Tuning a minibinder against an archaeal NAD(P)H dehydrogenase (quinone)

The target is an archaeal NAD(P)H dehydrogenase (quinone), or possibly one domain of it: MTEPKILIVYASRTGNTEKLAQAIAEGVKNVGGVSVELKRAKDTKPPDAGADAFAFGSHSAFEYMAGELKSLFEDFYPVRDKLAGKPVLLFTTGQGGQSSALASMDKVVGVFNPSWVKPGVAVQGSPKDADKANAREMGKKLAEAAKKKTK

The starting design is a minibinder of 85 residues: QSMEEFLKEAKEALKEGKYEEYMDGMAGIIELAFEEIPSMEFYDDLKRDFDKYKDEIKEQGMAHQVEVAEKYLDKLKKRIEEANQ

A model of the two together, with the target as the first chain:
């Protein structure tokens, strides 16, 4: 058995969502026995749906997910069976709209019937030390879920 | 990375009719502008483009995002006015 592959996908304009994605990746790496790749949403293609677990992250675009992440989910729709039952963590950043953006992603990704890793991570502004610690913990949970699925 | 670079990218997106890309760029500009308050001239340029295209953007299915963006732009204008007092 090859080790599980975890894909962390993010849409970031000012770097805040990228920082949160990096903290999640740190948490994944600390578990061991998994591989992790970070990709921007605009660089993510339908074959990437073959990963074993996912984290999807967005900045808030006026109380909604970023357009480039919405486009990715549209590209994944024809191959959505590949995501069914797989662990998924959601994360956002924003200046007051991060929770609404997270909810918009929850509804769309829910169509794929994932195995949720919750709660999702919604951070106001630049992630602080406590936010990064929480993101690392959720990354750990994502990795643990991925290892269970591939046993 | 800078507001000026985001503005240049946003204007290019509008020229090409890429309205979701424009709105994503606007979100980035607004996020930075609440941290580093821009000039009223920068705001006026930004607002002019937004007002020119907002009805077309609404027709592309982003009416809610346009409505929220208007609220953030109003808040930004007030912050610029207060900073200039």
């Amino acid at each position: 058995m090859t080790e599980p592959k975890i894909l962390i996908v993010y849409a970031s304009r000012t770097g805040n969502t990228e920082k949160l994605a990096q903290a999640i990746a740190e948490g994944v790496k600390n578990v061991g026995g998994v591989s992790v790749e970070l990709k921007r949403a605009k660089d993510t293609k339908p074959p990437d749906a073959g990963a074993d677990a996912f984290a999807f992250g967005s900045h808030s675009a006026f109380e909604y997910m970023a357009g480039e992440l919405k486009s990715l989910f549209e590209d994944f729709y024809p191959v959505r069976d590949k995501l069914a039952g797989k662990p998924v963590l959601l994360f956002t950043t924003g200046q007051g709209g991060q929770s609404s953006a997270l909810a918009s992603m929850d509804k769309v990704v829910g169509v794929f019937n994932p195995s949720w890793v919750k709660p999702g991570v919604a951070v106001q502004g630049s992630p602080k030390d406590a936010d990064k610690a929480n993101a690392r913990e959720m990354g750990k949970k994502l990795a643990e879920a991925a290892k269970k699925k591939t046993k | 990375q800078s507001m000026e670079e985001f503005l240049k990218e946003a204007k290019e997106a509008l020229k090409e009719g890429k309205y979701e890309e424009y709105m994503d760029g606007m979100a980035g500009i607004i996020e930075l502008a609440f941290e580093e308050i821009p000039s009223m001239e920068f705001y006026d340029d930004l607002k002019r483009d937004f007002d020119k295209y907002k009805d077309e953007i609404k027709e592309q299915g982003m009416a809610h995002q346009v409505e929220v963006a208007e609220k953030y732009l109003d808040k930004l204008k007030k912050r610029i006015e207060e900073a200039n007092q």

The site is made largely of target loops carrying R13 and T14, the stretch from S60 to Y64, and Q95, with helical residues such as G67, E68 and K70 alongside. The binder meets it with helices 1, 2 and 4. Each candidate is compared with its parent, the best design up to that point. All structures and outcomes here are computed predictions about the interface, not measurements.

Suppose Q65A is introduced into helix 4 of the binder. What happens to its binding? It is predicted to weaken greatly. The glutamine rests against target F62 and Y64, and with alanine there is no reliable bound arrangement. A methyl group probably cannot replace what glutamine offers these rings.

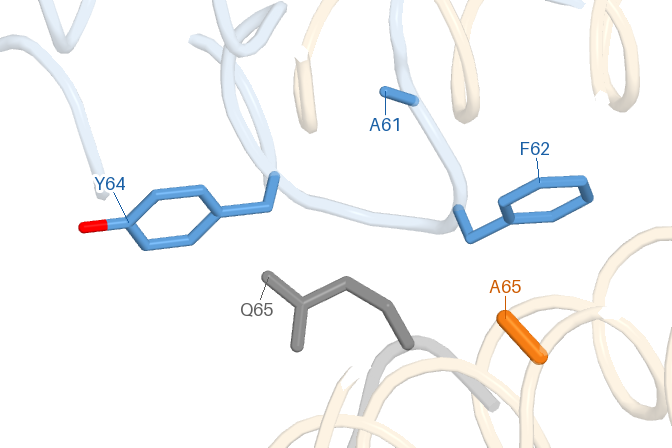
Q65A is laid onto the parent's pose beside target A61, F62 and Y64, with the old side chain gray, the new one orange and target residues blue. These views use one predicted model apiece and draw its polar contacts as dashes; the discussion ignores those that don't recur across predictions.

Does the A27I variant bind more tightly than the parent? No, less tightly, by prediction. Binder A27, in helix 2, lies against target A61 and F62, and the isoleucine variant cannot be placed with confidence. A side chain that branches next to the backbone may sit awkwardly here.

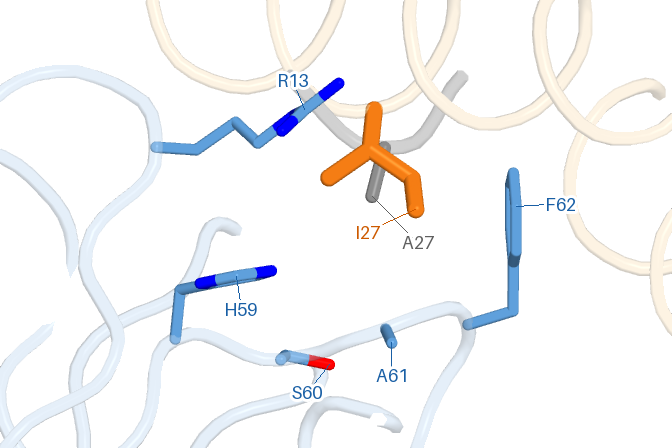
A27I is shown with target R13, H59, S60, A61 and F62.

Would F6Y tighten or loosen the grip on the target? Neither, the prediction says. In helix 1, F6 leans on target R13 and T14, whereas tyrosine hydrogen-bonds to the R13 backbone. Binder E20 gains a hydrogen bond to target S71, but binder E9 loses its salt bridge to R13 and binder Y72 its bond to the target Q95 backbone. These changes may cancel, and F6 stays.

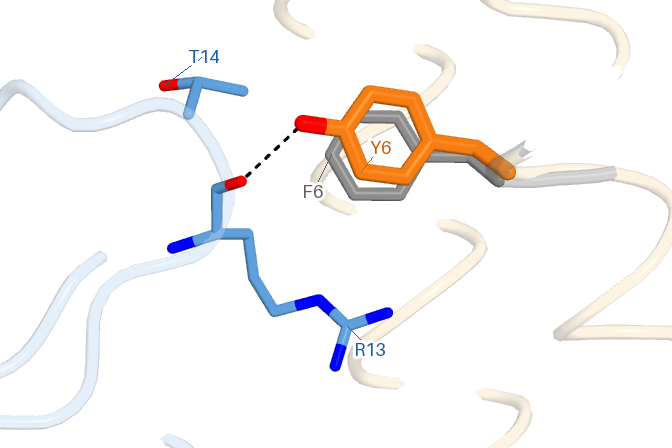
F6Y is shown with target R13 and T14.

Suppose the binder takes A27V. What becomes of binding? It is expected to weaken. Valine keeps alanine's contacts and adds target H59, while binder E31 and H64 gain hydrogen bonds to target Q95 and F62, respectively. However, binder E20 loses its salt bridge to target K70, and binder D24 lets go of target A66 and G67. Accommodating valine seems to cost helix 2 its hold farther along.

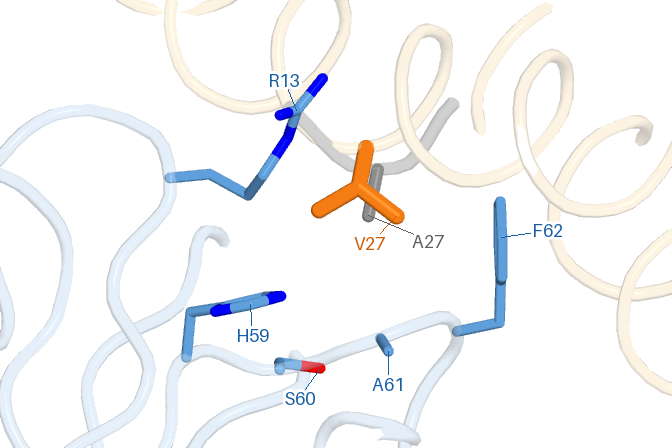
A27V is shown with target R13, H59, S60, A61 and F62.

Does A27L give tighter binding than the parent has? No, predicted binding is far weaker. Alanine's fit against target A61 and F62 gives way to a complex too uncertain to interpret. Leucine branches farther out than valine or isoleucine, so branching beside the backbone cannot be the whole difficulty.

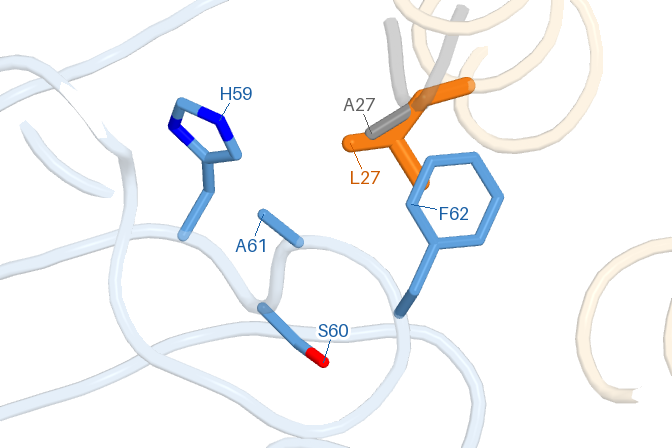
A27L is shown with target H59, S60, A61 and F62.

Would F34E strengthen or weaken the binder's hold? Strengthen it, according to the prediction. F34, in helix 2, has no lasting contact with the target, while glutamate settles against target Q95. A flexible polar side chain plausibly suits this polar neighbour better than a phenyl ring does, although no hydrogen bond appears. F34E is carried forward.

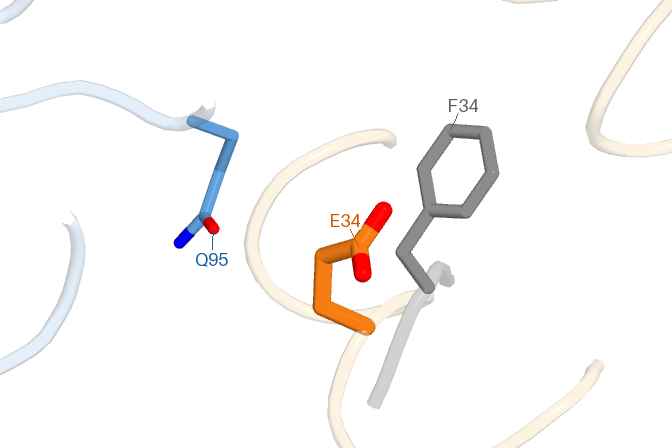
F34E is shown with target Q95.

If M3P goes into this new parent, what happens? Little change in binding is expected. Neither residue steadily touches the target, though binder F6 slips off target T14. Proline often disrupts helices, but is probably tolerated this near the start of helix 1. The parent keeps M3.

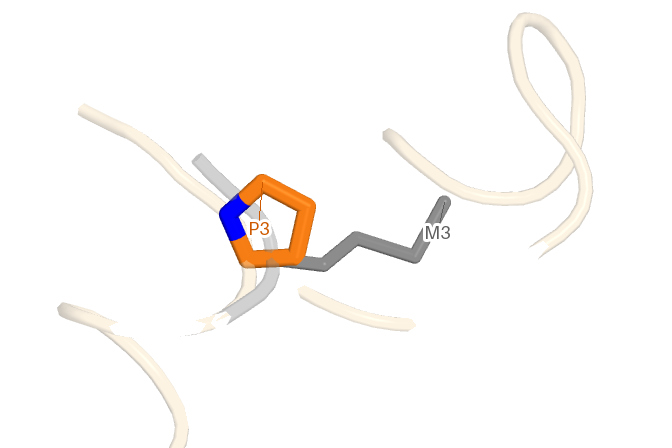
M3P is shown with no target residue close enough to draw.

Does the I30F candidate bind more tightly than the parent? Yes, it is predicted to. Both side chains reach from helix 2 to target F62, and the broader aromatic face of phenylalanine may cover that ring better. The gain comes even though binder Y72 loses its hydrogen bond to the target Q95 backbone. I30F joins F34E in the parent.

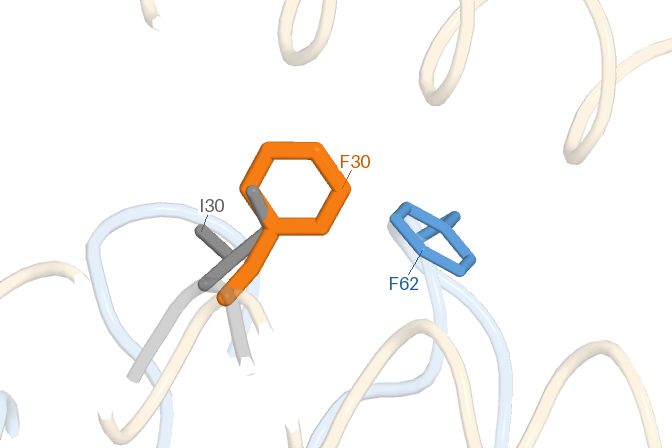
I30F is shown with target F62.

Would K15E tighten or loosen the grip? Neither, as modelled. The substitution reverses a charge in helix 1, but neither lysine nor glutamate has a steady partner on the target, which probably explains the indifference. It is not kept.

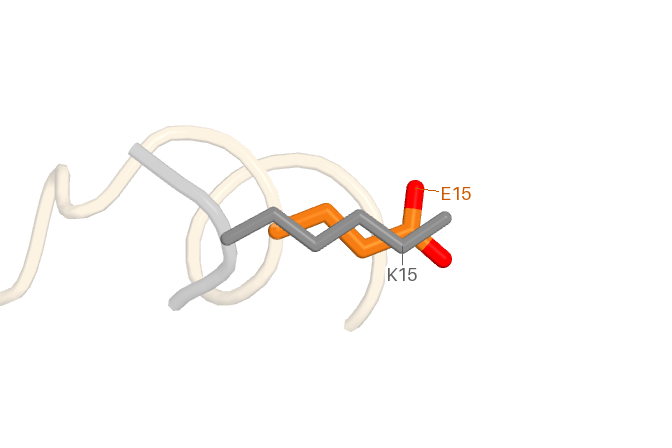
K15E is shown with no target residue near enough to draw.

Suppose Q65Y is introduced. How does binding respond? It is predicted to fall sharply. Glutamine fits against target F62 and Y64, whereas the tyrosine variant finds no dependable placement. Aromatic neighbours do not guarantee a home for another ring, and tyrosine may be unable to copy glutamine's slender, flexible shape.

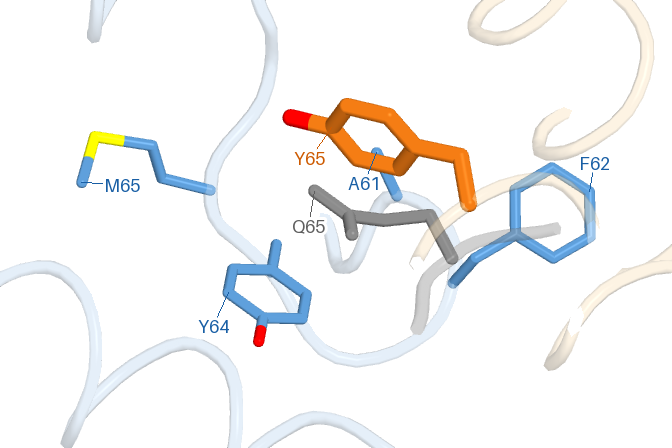
Q65Y is shown with target A61, F62, Y64 and M65.

Does the A27Y variant bind more tightly than the parent? No, about as tightly, by prediction. Tyrosine retains target A61 and F62, extends to S60 and G94, and hydrogen-bonds to the backbones of Q95 and G96, as binder Y72 now does too. A large residue can therefore fit here, perhaps because its flat ring and hydroxyl repay the cost of making room. With no net gain, A27 stays.

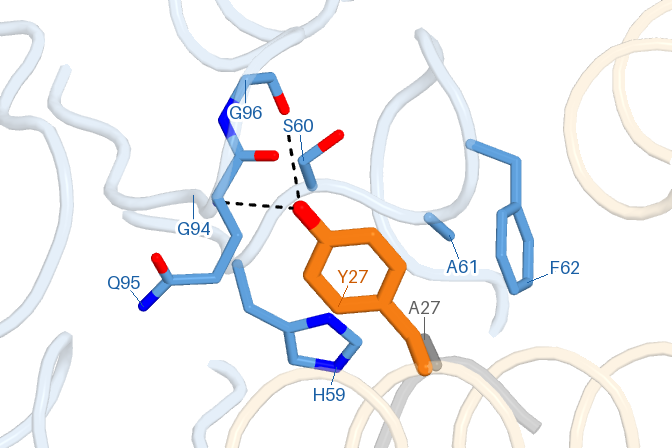
A27Y is shown with target H59 to F62 and G94 to G96.

Would G25V firm up or relax the hold on the target? Firm it up, the computation suggests. Glycine and valine both only graze target R13, so the contacts do not explain the gain. One possibility is that replacing a flexible glycine steadies helix 2. The parent becomes G25V+I30F+F34E.

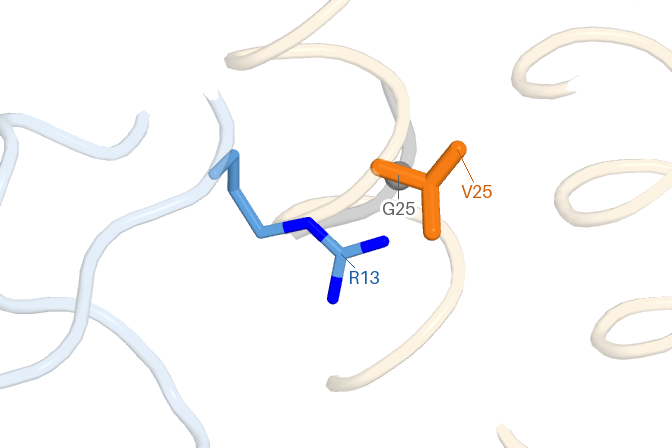
G25V is shown with target R13.

What if K8E is added to the binder? Predicted binding hardly moves. This helix 1 position has no persistent target contact with either residue, so the sign of its charge seems to matter little to the interface. K8 remains.

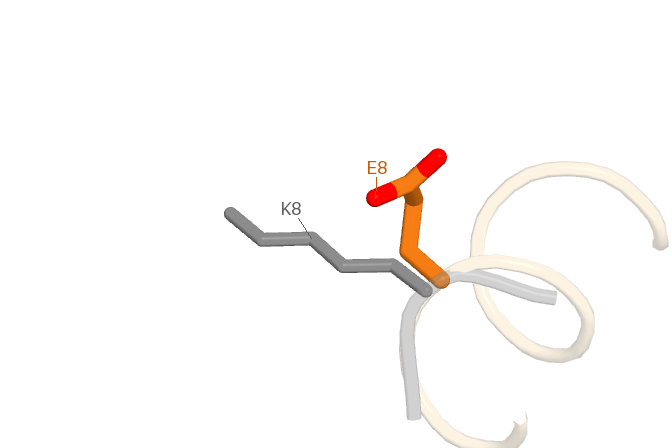
K8E is shown with no target residue close enough to draw.

Does A63G make the binder hold on more tightly? No, modelled binding is about the same. Neither residue at this helix 4 position engages the target steadily, and any flexibility that glycine adds has no evident effect. The parent keeps A63.

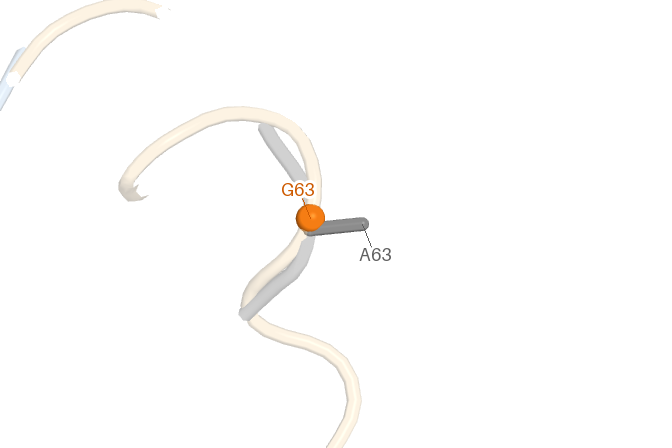
A63G is shown with no target residue near enough to draw.

Would A27R tighten or loosen the grip? It is predicted to loosen it greatly. Where alanine nestles against target A61 and F62, arginine leaves the binder without a trustworthy bound position. Its long, charged side chain is probably hard to bury beside these nonpolar residues.

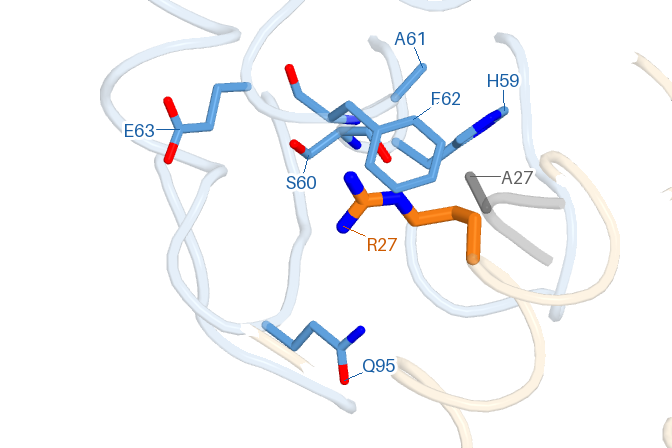
A27R is shown with target H59 to E63 and Q95.

Suppose E31S is made in helix 2. What happens to binding? It is expected to weaken. Glutamate both hydrogen-bonds to target T14 and lies against it, while serine keeps only the hydrogen bond. The length of the side chain thus appears to matter along with its polar tip, and E31 is retained.

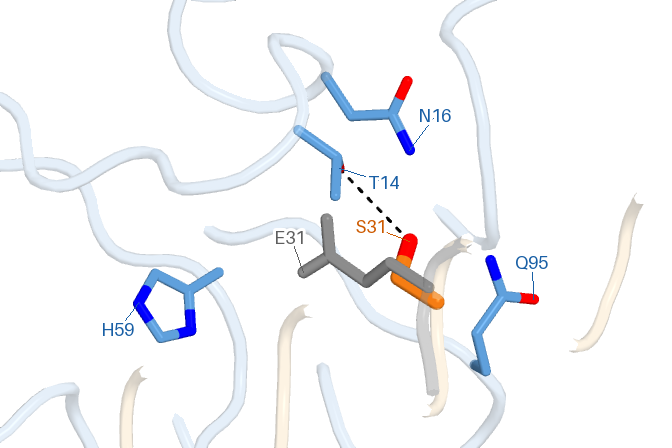
E31S is shown with target T14, N16, H59 and Q95.

Does the A27E candidate bind more tightly than the parent? No, far less tightly, in the prediction. Glutamate keeps target A61 and F62, adds S60 and hydrogen-bonds to the F62 backbone, while binder E31 gains contact with target Q95. These contacts do not account for the loss, but stripping water from a carboxylate may cost more than they return.

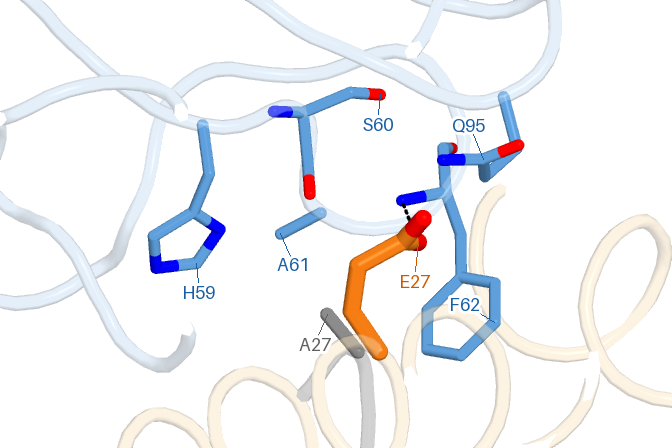
A27E is shown with target H59, S60, A61, F62 and Q95.

Would Q65M strengthen or weaken the hold? Weaken it severely, as computed. Methionine touches target F62 and Y64 as glutamine does and also reaches A61, though binder H64 no longer rests against target E63. Since the two side chains are similar in length, glutamine's polar amide may be what matters, even with no hydrogen bond to the target in evidence.

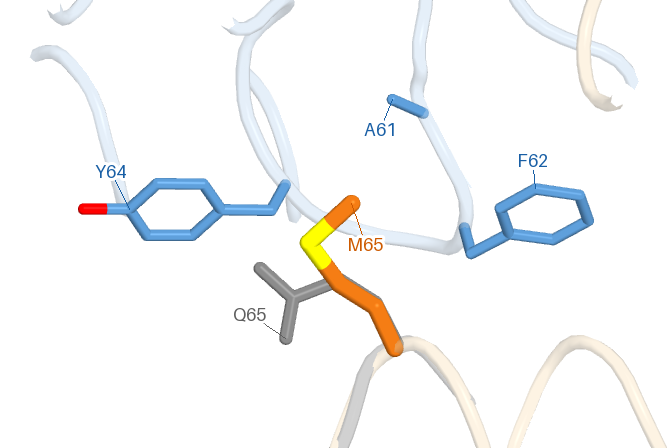
Q65M is shown with target A61, F62 and Y64.

The best design overall is G25V+I30F+F34E, which has a confidently modelled interface and is predicted to bind far better than the start. Its sequence is: QSMEEFLKEAKEALKEGKYEEYMDVMAGIFELAEEEIPSMEFYDDLKRDFDKYKDEIKEQGMAHQVEVAEKYLDKLKKRIEEANQ

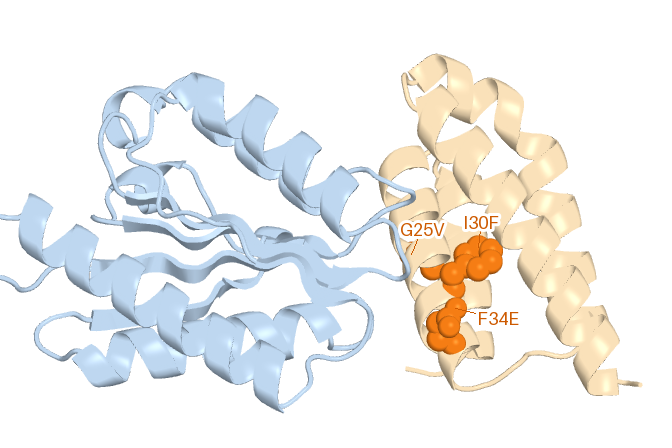
The whole final complex shows the target in pale blue, the binder in pale orange and the side chains of G25V+I30F+F34E as orange spheres.

The predictions favor a binder that surrounds target F62 with mostly nonpolar side chains: M23, M26, A27 and F30 from helix 2, and Q65, V68, A69 and Y72 from helix 4. At binder position 30, an aromatic ring does better than isoleucine. At 25, on the fringe of the interface, valine does better than glycine.

Around this core, they favor long polar side chains, with binder E31 on target T14 and binder E34 on target Q95. The modelled rim also includes salt bridges from binder E9 and E20 to target R13 and K70, respectively, and hydrogen bonds from binder D24 to the target backbone at G67 and E68 and from binder H64 to target E63, though no substitution tests these directly. Binder F6 and L32 cover target T14, and tyrosine serves about equally well at 6.

The predictions argue against shortening binder E31 to serine, and strongly against replacing Q65, where alanine, tyrosine and methionine all fare much worse. At binder position 27, they favor alanine, tolerate tyrosine, and penalize branched aliphatic or charged side chains, even some that add contacts.